The target was a SUI1 domain-containing protein from Pyramidobacter, possibly a single domain of it.

Target sequence: MGLSREPARLSAKEPSRADAEPARDHALETAPLRLFLERKGRSGKNVTRLAGLPSGERSSRLVKELKQNLGCGAAIEEEDVFFQGDQRARLSKLLKDLGARNVKIV

Its binding site spanned strands, loops and a short stretch of helix, mixing charged side chains with nonpolar patches. The binder was an antibody Fv.

Starting design: VH: EVQLVQSGAEVKKPGESLKISCKGSGYKFPYYYVGWVRQMPGKGLEWMGVIDPSDSEIRYSPSFQGQVTISADKSISTAYLQWSSLKASDTAMYYCARVKIYGSGYTYFGKMDVWGKGTTVTVSS VL: QSVLTQPPSASGTPGQRVTISCSGSSSNIGGSDVYWYQQLPGTAPKLFIYRNNKRPSGVPDRFSGSKSGTSASLAISGLRSEDEADYYCAAGDISLGAGVFGTGTKVTVL

Structure prediction before any mutation:
């Protein structure tokens, strides 16, 4: 299970602190993450909806990290994250690189 | 309008089989889990389990594992609850609900924001 | 099987504030979000609070939720006769790998 902002591990997410690695992200690891392809807005453009994110500030940091790695726009709406385009495969790989273990493409 | 329409009331004898249904409309059925909740007469709510209709992955409460079967047919937007051999203690109201799961813990628990009206099951000799 | 413990009843007069406690453990409320459901007599439950303190559209703002440690609370301010119902808390339980409901509280408006 792996994902990254190139390199192999998600290097965009580097733990800090005196090498005190933050505890393994148990919430992300177990979260039942789901990736949906949807058509939204008046134009019917493809968006990818990511659902199942854990509570807390780490989800906000995660979203910023995912946006940076994908190089596309994203918005949070009703606690889901909407990415421009069909990003399901790329997001699945990135999330797994970050430690997610329960990711499904729907 | 988002709706879950449940099959009608059932009166059965012990030992008989039964399959009750929950049909979703007004939303993308495979995009939400379906949960089942039992309420015995005069008692509280009991979480029985959920199913992901997109791939039929099921999670049962330990209390109901092996006692009922949850299934779904996403082609007709329908989830089912089924018994192979009913007991008098299965007499209850059974609700289905649409579930949005929020992460963590493999609990498969979340917001049950739309409920069916329930199916009354009576099992008596 | 683990359940979340609620007082069996609570009461108040119109206009008063009523609170309902929900007591759990580290495996459920301590590590998971809390949900609250109202069940009017003879009807299906209805979601009133999700993720500890959020209200769905259409639920009056006199209903509020909170959580601290392994306990949660639902508060009804400005109690009205239509609030007479059963109320259930709910949460995921990581030890069970399943959802659990509270024991239920009947709210009576005097």
């Amino acid at each position: 299970m792996g994902l990254s902002r190139e390199p192999a591990r998600l290097s965009a997410k580097e733990p800090s602190r005196a090498d005190a690695e933050p505890a393994r992200d148990h919430a992300l690891e177990t979260a039942p993450l789901r990736l949906f392809l949807e058509r939204k807005g008046r134009s019917g453009k493809n968006v990818t909806r990511l659902a199942g994110l854990p509570s807390g500030e780490r989800s906000s940091r995660l979203v910023k990290e995912l946006k940076q790695n994908l190089g596309c726009g994203a918005a949070i709406e009703e606690e889901d994250v909407f990415f421009q385009g069909d990003q399901r495969a790329r997001l699945s790989k990135l999330l797994k690189d970050l430690g997610a273990r329960n990711v499904k493409i729907v | 309008e988002v709706q879950l329409v449940q099959s009608g009331a059932e009166v059965k004898k012990p030992g008989e089989s039964l399959k009750i249904s929950c049909k979703g409309s007004g939303y993308k059925f495979p995009y939400y889990y379906v949960g089942w909740v039992r309420q015995m007469p005069g008692k509280g709510l009991e979480w029985m389990g959920v199913i992901d209709p997109s791939d039929s992955e099921i999670r049962y409460s330990p209390s109901f594992q092996g006692q009922v079967t949850i299934s779904a047919d996403k082609s007709i937007s329908t989830a089912y609850l089924q018994w192979s051999s009913l007991k008098a203690s299965d007499t209850a109201m059974y609700y289905c609900a649409r579930v949005k799961i929020y992460g963590s813990g493999y609990t498969y628990f979340g917001k049950m924001d739309v409920w069916g009206k329930g199916t009354t099951v009576t099992v008596s000799s | 099987q683990s359940v979340l413990t609620q007082p069996p009843s609570a009461s108040g007069t119109p206009g008063q504030r009523v609170t309902i406690s929900c007591s759990g453990s580290s495996s459920n409320i301590g590590g998971s979000d809390v949900y609250w459901y109202q069940q009017l007599p003879g009807t299906a439950p209805k979601l009133f609070i999700y993720r500890n303190n959020k209200r769905p559209s259409g639920v009056p703002d006199r209903f509020s939720g909170s959580k601290s440690g392994t306990s949660a609370s639902l508060a009804i301010s400005g109690l009205r006769s239509e609030d007479e119902a059963d109320y259930y808390c709910a949460a995921g339980d990581i030890s069970l790998g399943a959802g659990v409901f509270g024991t239920g509280t009947k709210v009576t408006v005097l």

Binder residues carry the prefix H: (heavy chain) or L: (light chain), target residues have no prefix, and numbering is sequential along each chain. The site included basic Arg34, Arg49 and Lys104, acidic Glu38, Glu79 and Asp80, and nonpolar Pro32, Phe36, Pro54 and Val106. Each variant was made from, and compared with, the parent sequence, meaning the best design at that point. All structures and binding effects described here were computed, and none was measured.

## Variant 1: CDR-H1

H:Tyr31Val was predicted to be very harmful. The tyrosine had rested against Phe36, Glu38 and Val106 and hydrogen-bonded to the backbone of Leu37. Valine has neither the reach nor the hydroxyl group to do the same, which may have mattered in this sequence background. The variant could not be placed reliably on the target, so its own contacts were unknown.

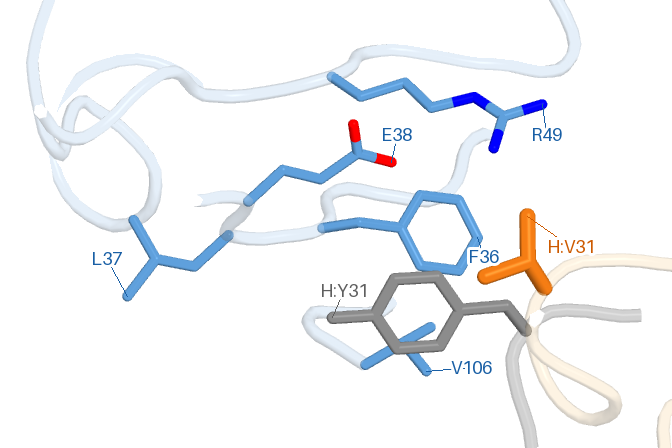
H:Tyr31Val is shown near Phe36, Leu37, Glu38 and Val106, with the old side chain gray, the new one orange and target residues blue. In every panel, a dashed line is a polar contact in that particular model; the text counts only contacts that most of the models share.

## Variant 2: CDR-H1 and CDR-H2

With H:Tyr31Ala, H:Tyr33Gly and H:Asp52Glu, predicted affinity fell, and the binding mode became uncertain. The substitutions removed the ring lying on Phe36, removed the tyrosine hydrogen-bonded to Arg34, and lengthened the acid paired with Arg34 and Lys104. Any of these could have contributed.

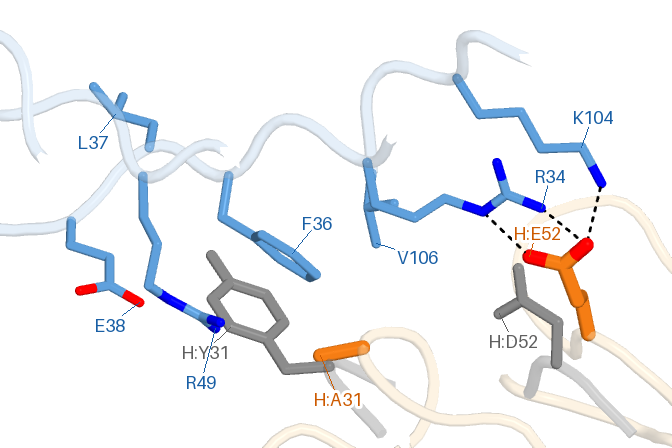
H:Tyr31Ala and H:Asp52Glu are shown with Arg34, Phe36, Glu38 and Lys104.

## Variant 3: CDR-H1 and CDR-H3

Combining H:Tyr31Val with H:Ile101Val raised predicted affinity, and both entered the parent sequence. H:Val31 lay against Phe36 and Arg49, and its backbone hydrogen-bonded to Arg34. H:Val101 touched Pro32, as the isoleucine had. Elsewhere, H:Lys28 gained a salt bridge to Glu38 while approaching the like-charged Arg49, and hydrogen bonds were lost from H:Tyr33 to Arg34, H:Lys100 to Glu78 and L:Arg51 to Ser55.

Because H:Tyr31Val alone had been unfavorable, its effect evidently depended on H:101. A smaller residue there may have let the loops settle differently, although H:Ile101Val was never tested alone.

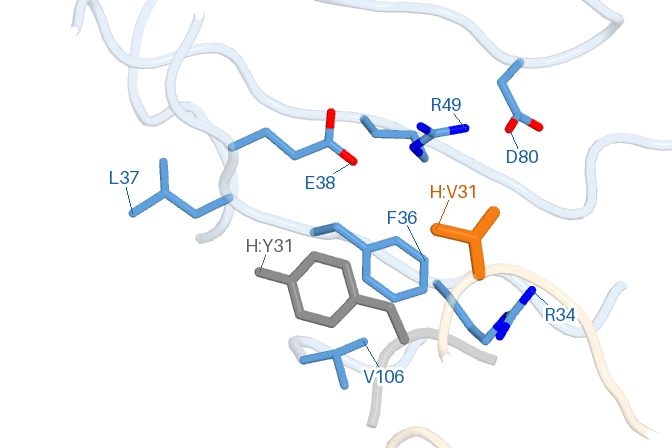
H:Tyr31Val is shown among Arg34, Phe36, Glu38 and Arg49.

## Variant 4: CDR-H3

H:Tyr102Asn lowered predicted affinity sharply. The tyrosine had both leaned on Glu79 and hydrogen-bonded to it, whereas the variant gave no dependable model of the complex. Asparagine can form hydrogen bonds too, but it probably offered too little nonpolar bulk here.

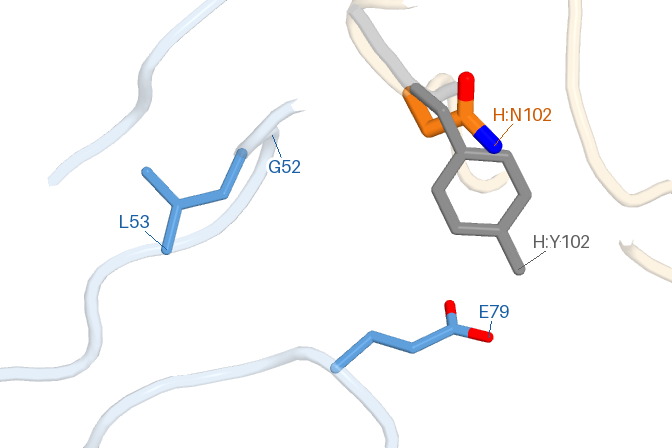
H:Tyr102Asn is shown beside Gly52, Leu53 and Glu79.

## Variant 5: CDR-H2 and CDR-H3

Together, H:Ser54Leu, H:Asp55Tyr and H:Lys100Arg were predicted to be strongly harmful. In the parent sequence, H:Ser54 touched Val106, H:Asp55 paired with Lys104, and H:Lys100 paired with Asp80. All the replacements were larger, and tyrosine also removed a complementary charge. Crowding and lost attraction were both plausible, but there was no trustworthy structure to distinguish them.

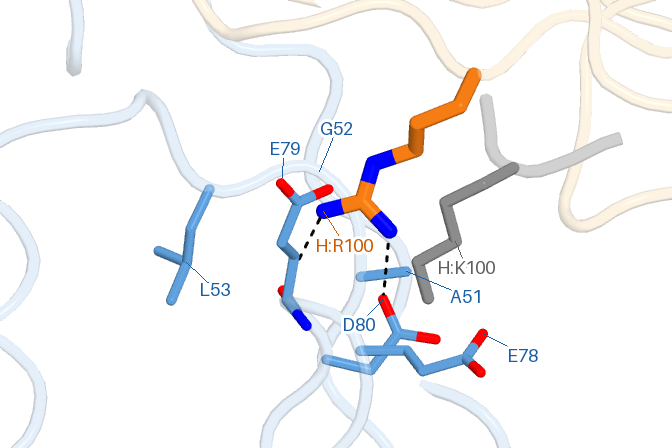
H:Lys100Arg is shown near Glu78, Glu79 and Asp80.

## Variant 6: across the heavy-chain loops

The set H:Lys28Asn, H:Asp52Tyr and H:Tyr106Asn caused a large fall in predicted affinity. It removed the charges facing Glu38, Arg34 and Lys104, along with the ring covering Thr30. The antibody's position was left unresolved. Lost charge pairing was a likely factor, though no single substitution could be blamed.

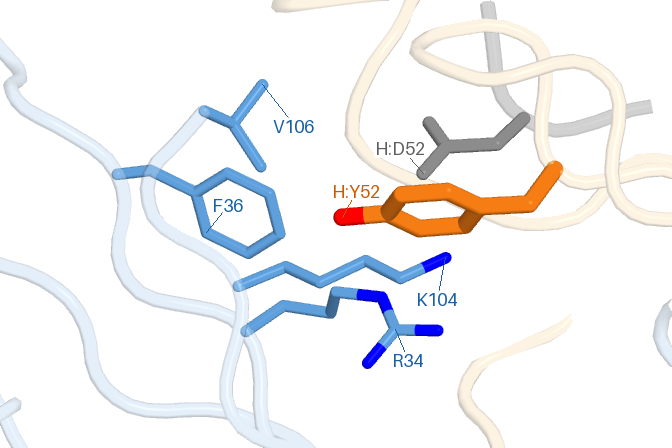
H:Asp52Tyr is shown with Arg34, Phe36, Lys104 and Val106.

## Variant 7: CDR-L2

L:Arg51Ile was predicted to be helpful and was carried forward. Arginine had contacted Ser55 and formed a salt bridge with Glu79; isoleucine kept only the Ser55 contact. The antibody shifted, and H:Lys28 lost both its salt bridge to Glu38 and its closeness to Arg49. Exposed salt bridges often barely repay the cost of displacing water, so a compact nonpolar residue may have served better, but the contacts alone did not explain the gain.

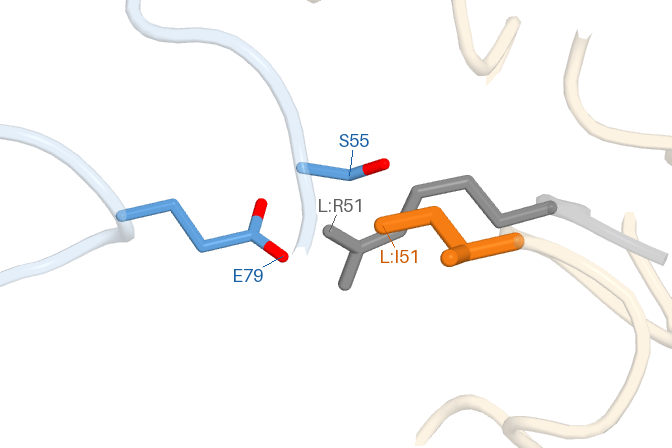
L:Arg51Ile is shown next to Ser55 and Glu79.

## Variant 8: CDR-H3

After H:Lys100His, H:Ser104His and H:Gly105Ser, predicted affinity fell steeply. H:Lys100 had lain along Glu79 and paired with Asp80, H:Ser104 had grazed Thr30, and the H:Gly105 backbone had hydrogen-bonded to Thr30. No convincing complex emerged. Histidine, shorter and mostly neutral, probably replaced lysine poorly, and losing glycine may also have restricted the loop.

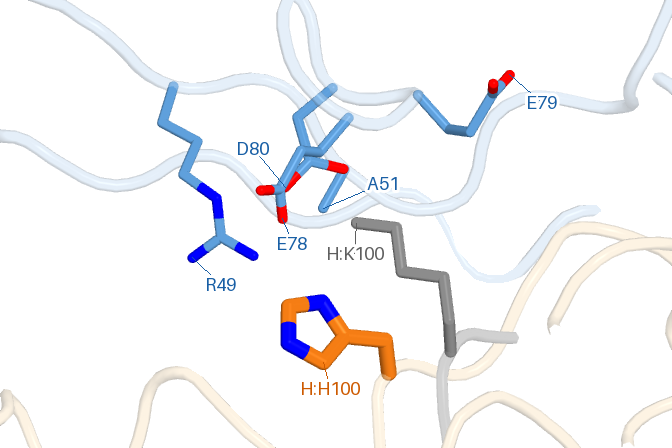
H:Lys100His is shown with Arg49, Glu79 and Asp80.

## Variant 9: CDR-H1 and CDR-H3

H:Val31Arg with H:Lys111Asn was predicted to be highly harmful. The first put a positive charge where valine had touched Phe36 and Arg49, and the second removed a salt bridge to Glu79. Repulsion and lost attraction were reasonable explanations, although the variant's own bound geometry was uncertain.

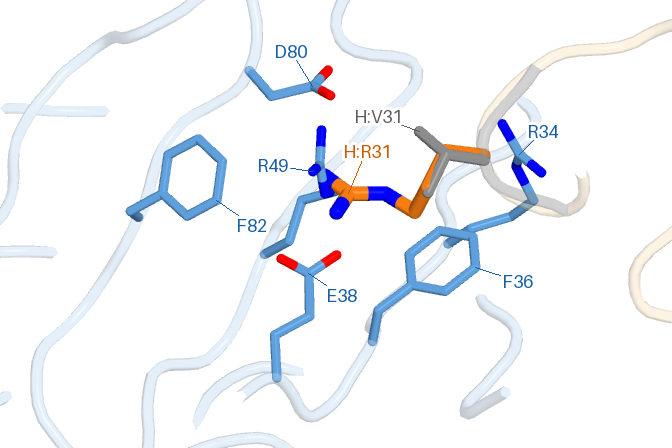
H:Val31Arg, overlaid on the parent sequence's pose, is shown near Arg34, Phe36 and Arg49.

## Variant 10: CDR-H2 and CDR-H3

With H:Ile58Thr, H:Val99Thr and H:Tyr102Ile, predicted affinity rose, and this variant became the parent sequence. Neither H:58 nor H:99 contacted the target consistently, before or after. H:Ile102 gave up the tyrosine's contacts with Glu79 and settled against Pro54 and Ser55, while the antibody moved and H:Lys28 regained its salt bridge to Glu38. An aliphatic side chain suits a proline ring, which may explain the gain, but the threonines could have contributed indirectly.

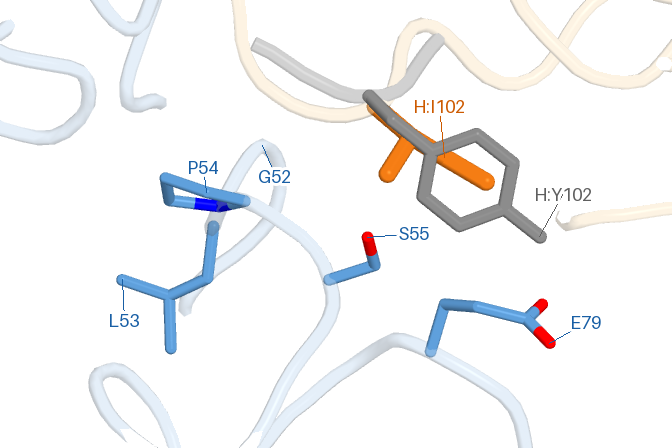
H:Tyr102Ile is shown with Pro54, Ser55 and Glu79.

## Variant 11: both chains

Introducing H:Ser54Asn, L:Asp33Leu and L:Leu96Gln greatly reduced predicted affinity and left no well-defined complex. H:Ser54 had only brushed Arg34 and Val106, and L:Leu96 had made no lasting contact. L:Asp33 had formed a hydrogen bond with Ser55 that a leucine side chain cannot make. This was the most evident loss, but its effect was not isolated.

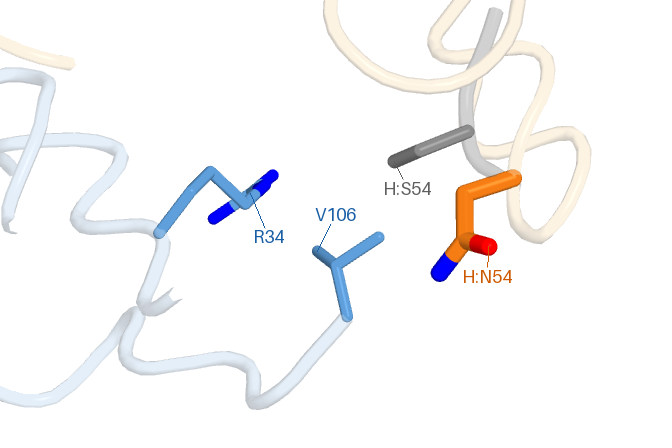
H:Ser54Asn is shown beside Arg34 and Val106.

## Variant 12: CDR-H2

H:Asp52Trp alone was predicted to be very harmful. Tryptophan lay against Arg34, Phe36 and Val106 but forfeited the aspartate's salt bridges to Arg34 and Lys104. Arg34 gained a salt bridge with H:Glu57, yet lost its contact with H:Tyr33 and its hydrogen bonds to the backbones of H:Pro30 and H:Val31. The added nonpolar surface apparently could not compensate for disrupting the polar network around this arginine.

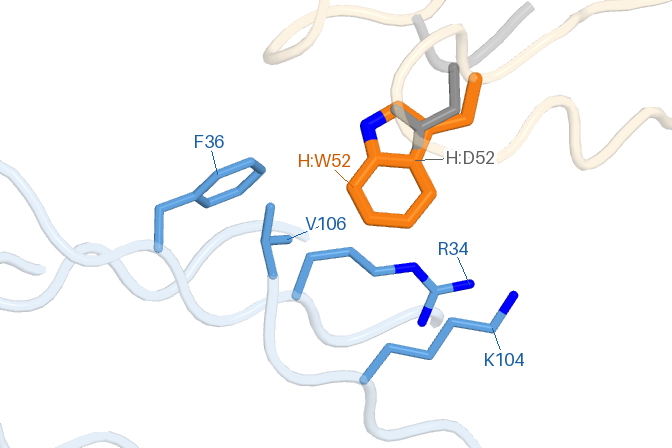
H:Asp52Trp is shown among Arg34, Phe36, Lys104 and Val106.

## Variant 13: CDR-H3

When H:Ile102Leu, H:Gly105Tyr and H:Tyr108Arg were combined, predicted affinity fell a long way. H:Leu102 contacted Glu79 instead of Pro54 and Ser55. H:Tyr105 preserved the backbone hydrogen bond with Thr30 and reached Pro32 and Asn102, but H:Arg108 kept neither the former tyrosine's contact with Pro32 nor its hydrogen bond to Asn102. H:Asp52 also lost its packing against Arg34. These losses seemingly outweighed whatever the new ring supplied.

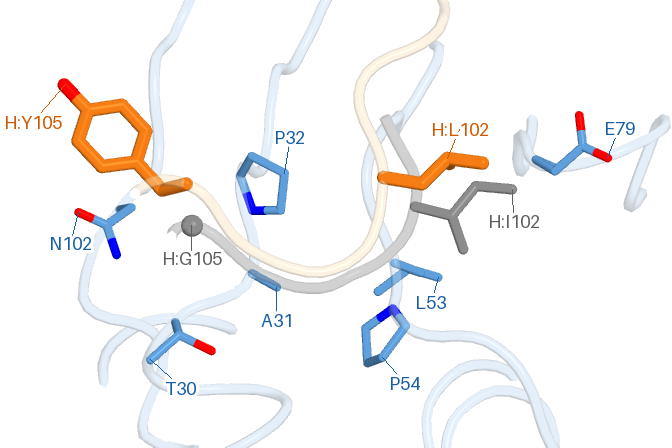
H:Gly105Tyr and H:Ile102Leu are shown with Thr30, Pro32, Pro54, Glu79 and Asn102.

## Variant 14: CDR-H3

H:Lys111Phe was predicted to be severely harmful. Lysine had formed a salt bridge with Glu79, which a neutral ring cannot reproduce, and no reliable binding mode was found. The result suggested that the charge mattered, although a poor fit of the ring was also possible.

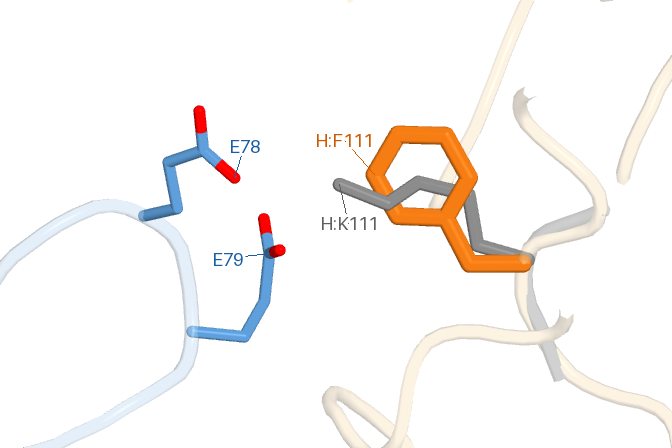
H:Lys111Phe, overlaid on the parent sequence's pose, is shown near Glu78 and Glu79.

## Variant 15: CDR-H2 and CDR-L3

Pairing H:Asp52Phe with L:Leu96Asn sharply lowered predicted affinity, and the complex could not be modelled with confidence. L:Leu96 had lacked a stable target contact, whereas H:Asp52 had bridged Arg34 and Lys104. By analogy with variant 12, loss of the aspartate was the likelier cause.

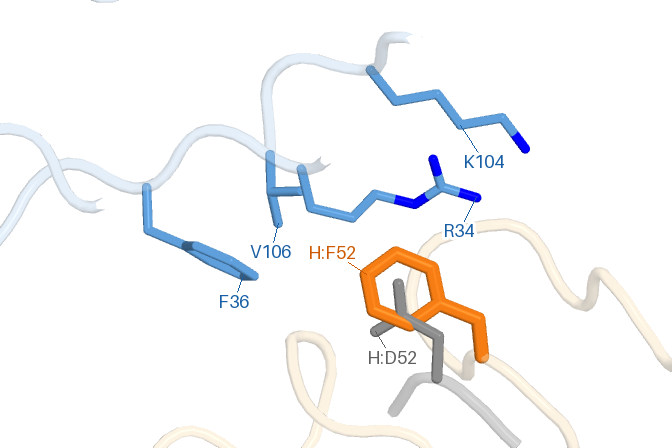
H:Asp52Phe is shown with Arg34, Phe36, Lys104 and Val106.

## The final design

Variant 10 was the best overall, with a confidently modelled interface and much higher predicted affinity than the starting design. It carried H:Tyr31Val, H:Ile58Thr, H:Val99Thr, H:Ile101Val, H:Tyr102Ile and L:Arg51Ile.

Final sequence: VH: EVQLVQSGAEVKKPGESLKISCKGSGYKFPVYYVGWVRQMPGKGLEWMGVIDPSDSETRYSPSFQGQVTISADKSISTAYLQWSSLKASDTAMYYCARTKVIGSGYTYFGKMDVWGKGTTVTVSS VL: QSVLTQPPSASGTPGQRVTISCSGSSSNIGGSDVYWYQQLPGTAPKLFIYINNKRPSGVPDRFSGSKSGTSASLAISGLRSEDEADYYCAAGDISLGAGVFGTGTKVTVL

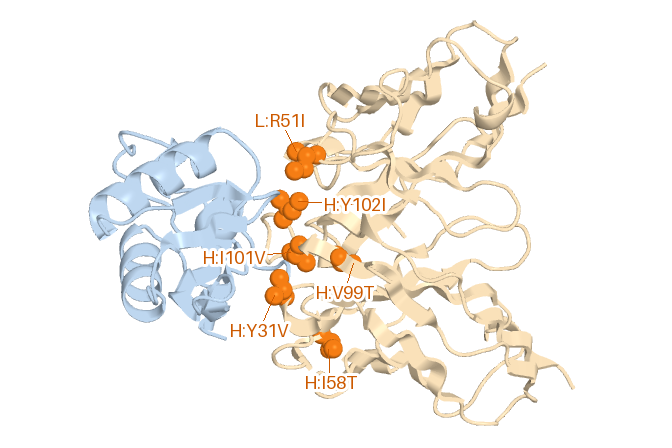
The whole final complex is shown with the target pale blue, the binder pale orange and side chains that differ from the start as orange spheres.

## What the target wanted from a binder

The predictions favored complementary charges: a short acid at H:52 for Arg34 and Lys104, further acids at H:55 and H:57 for Lys104, and lysines at H:111 and H:100 for Glu79 and Asp80, respectively. The evidence was clearest for H:Asp52 and H:Lys111, each of which was replaced on its own.

Around these charges, the models favored compact aliphatic residues. Valine at H:31 suited Phe36 and Arg49 when accompanied by valine at H:101 on Pro32, while isoleucine suited H:102 against Pro54 and Ser55, and L:51 against Ser55. The preferred interface also retained backbone hydrogen bonds from H:Gly103 to Gly52 and H:Gly105 to Thr30, tyrosines at H:106 and H:108 on Thr30 and Pro32, and a hydrogen bond from L:Asp33 to Ser55.

The predictions argued against aromatic rings at H:52 or H:111 and a small polar residue at H:102. Less directly, they also disfavored a positive charge at H:31 and replacing the lysine at H:100. Overall, they favored adjusting nonpolar fit while preserving the charge pairs at H:52 and H:111.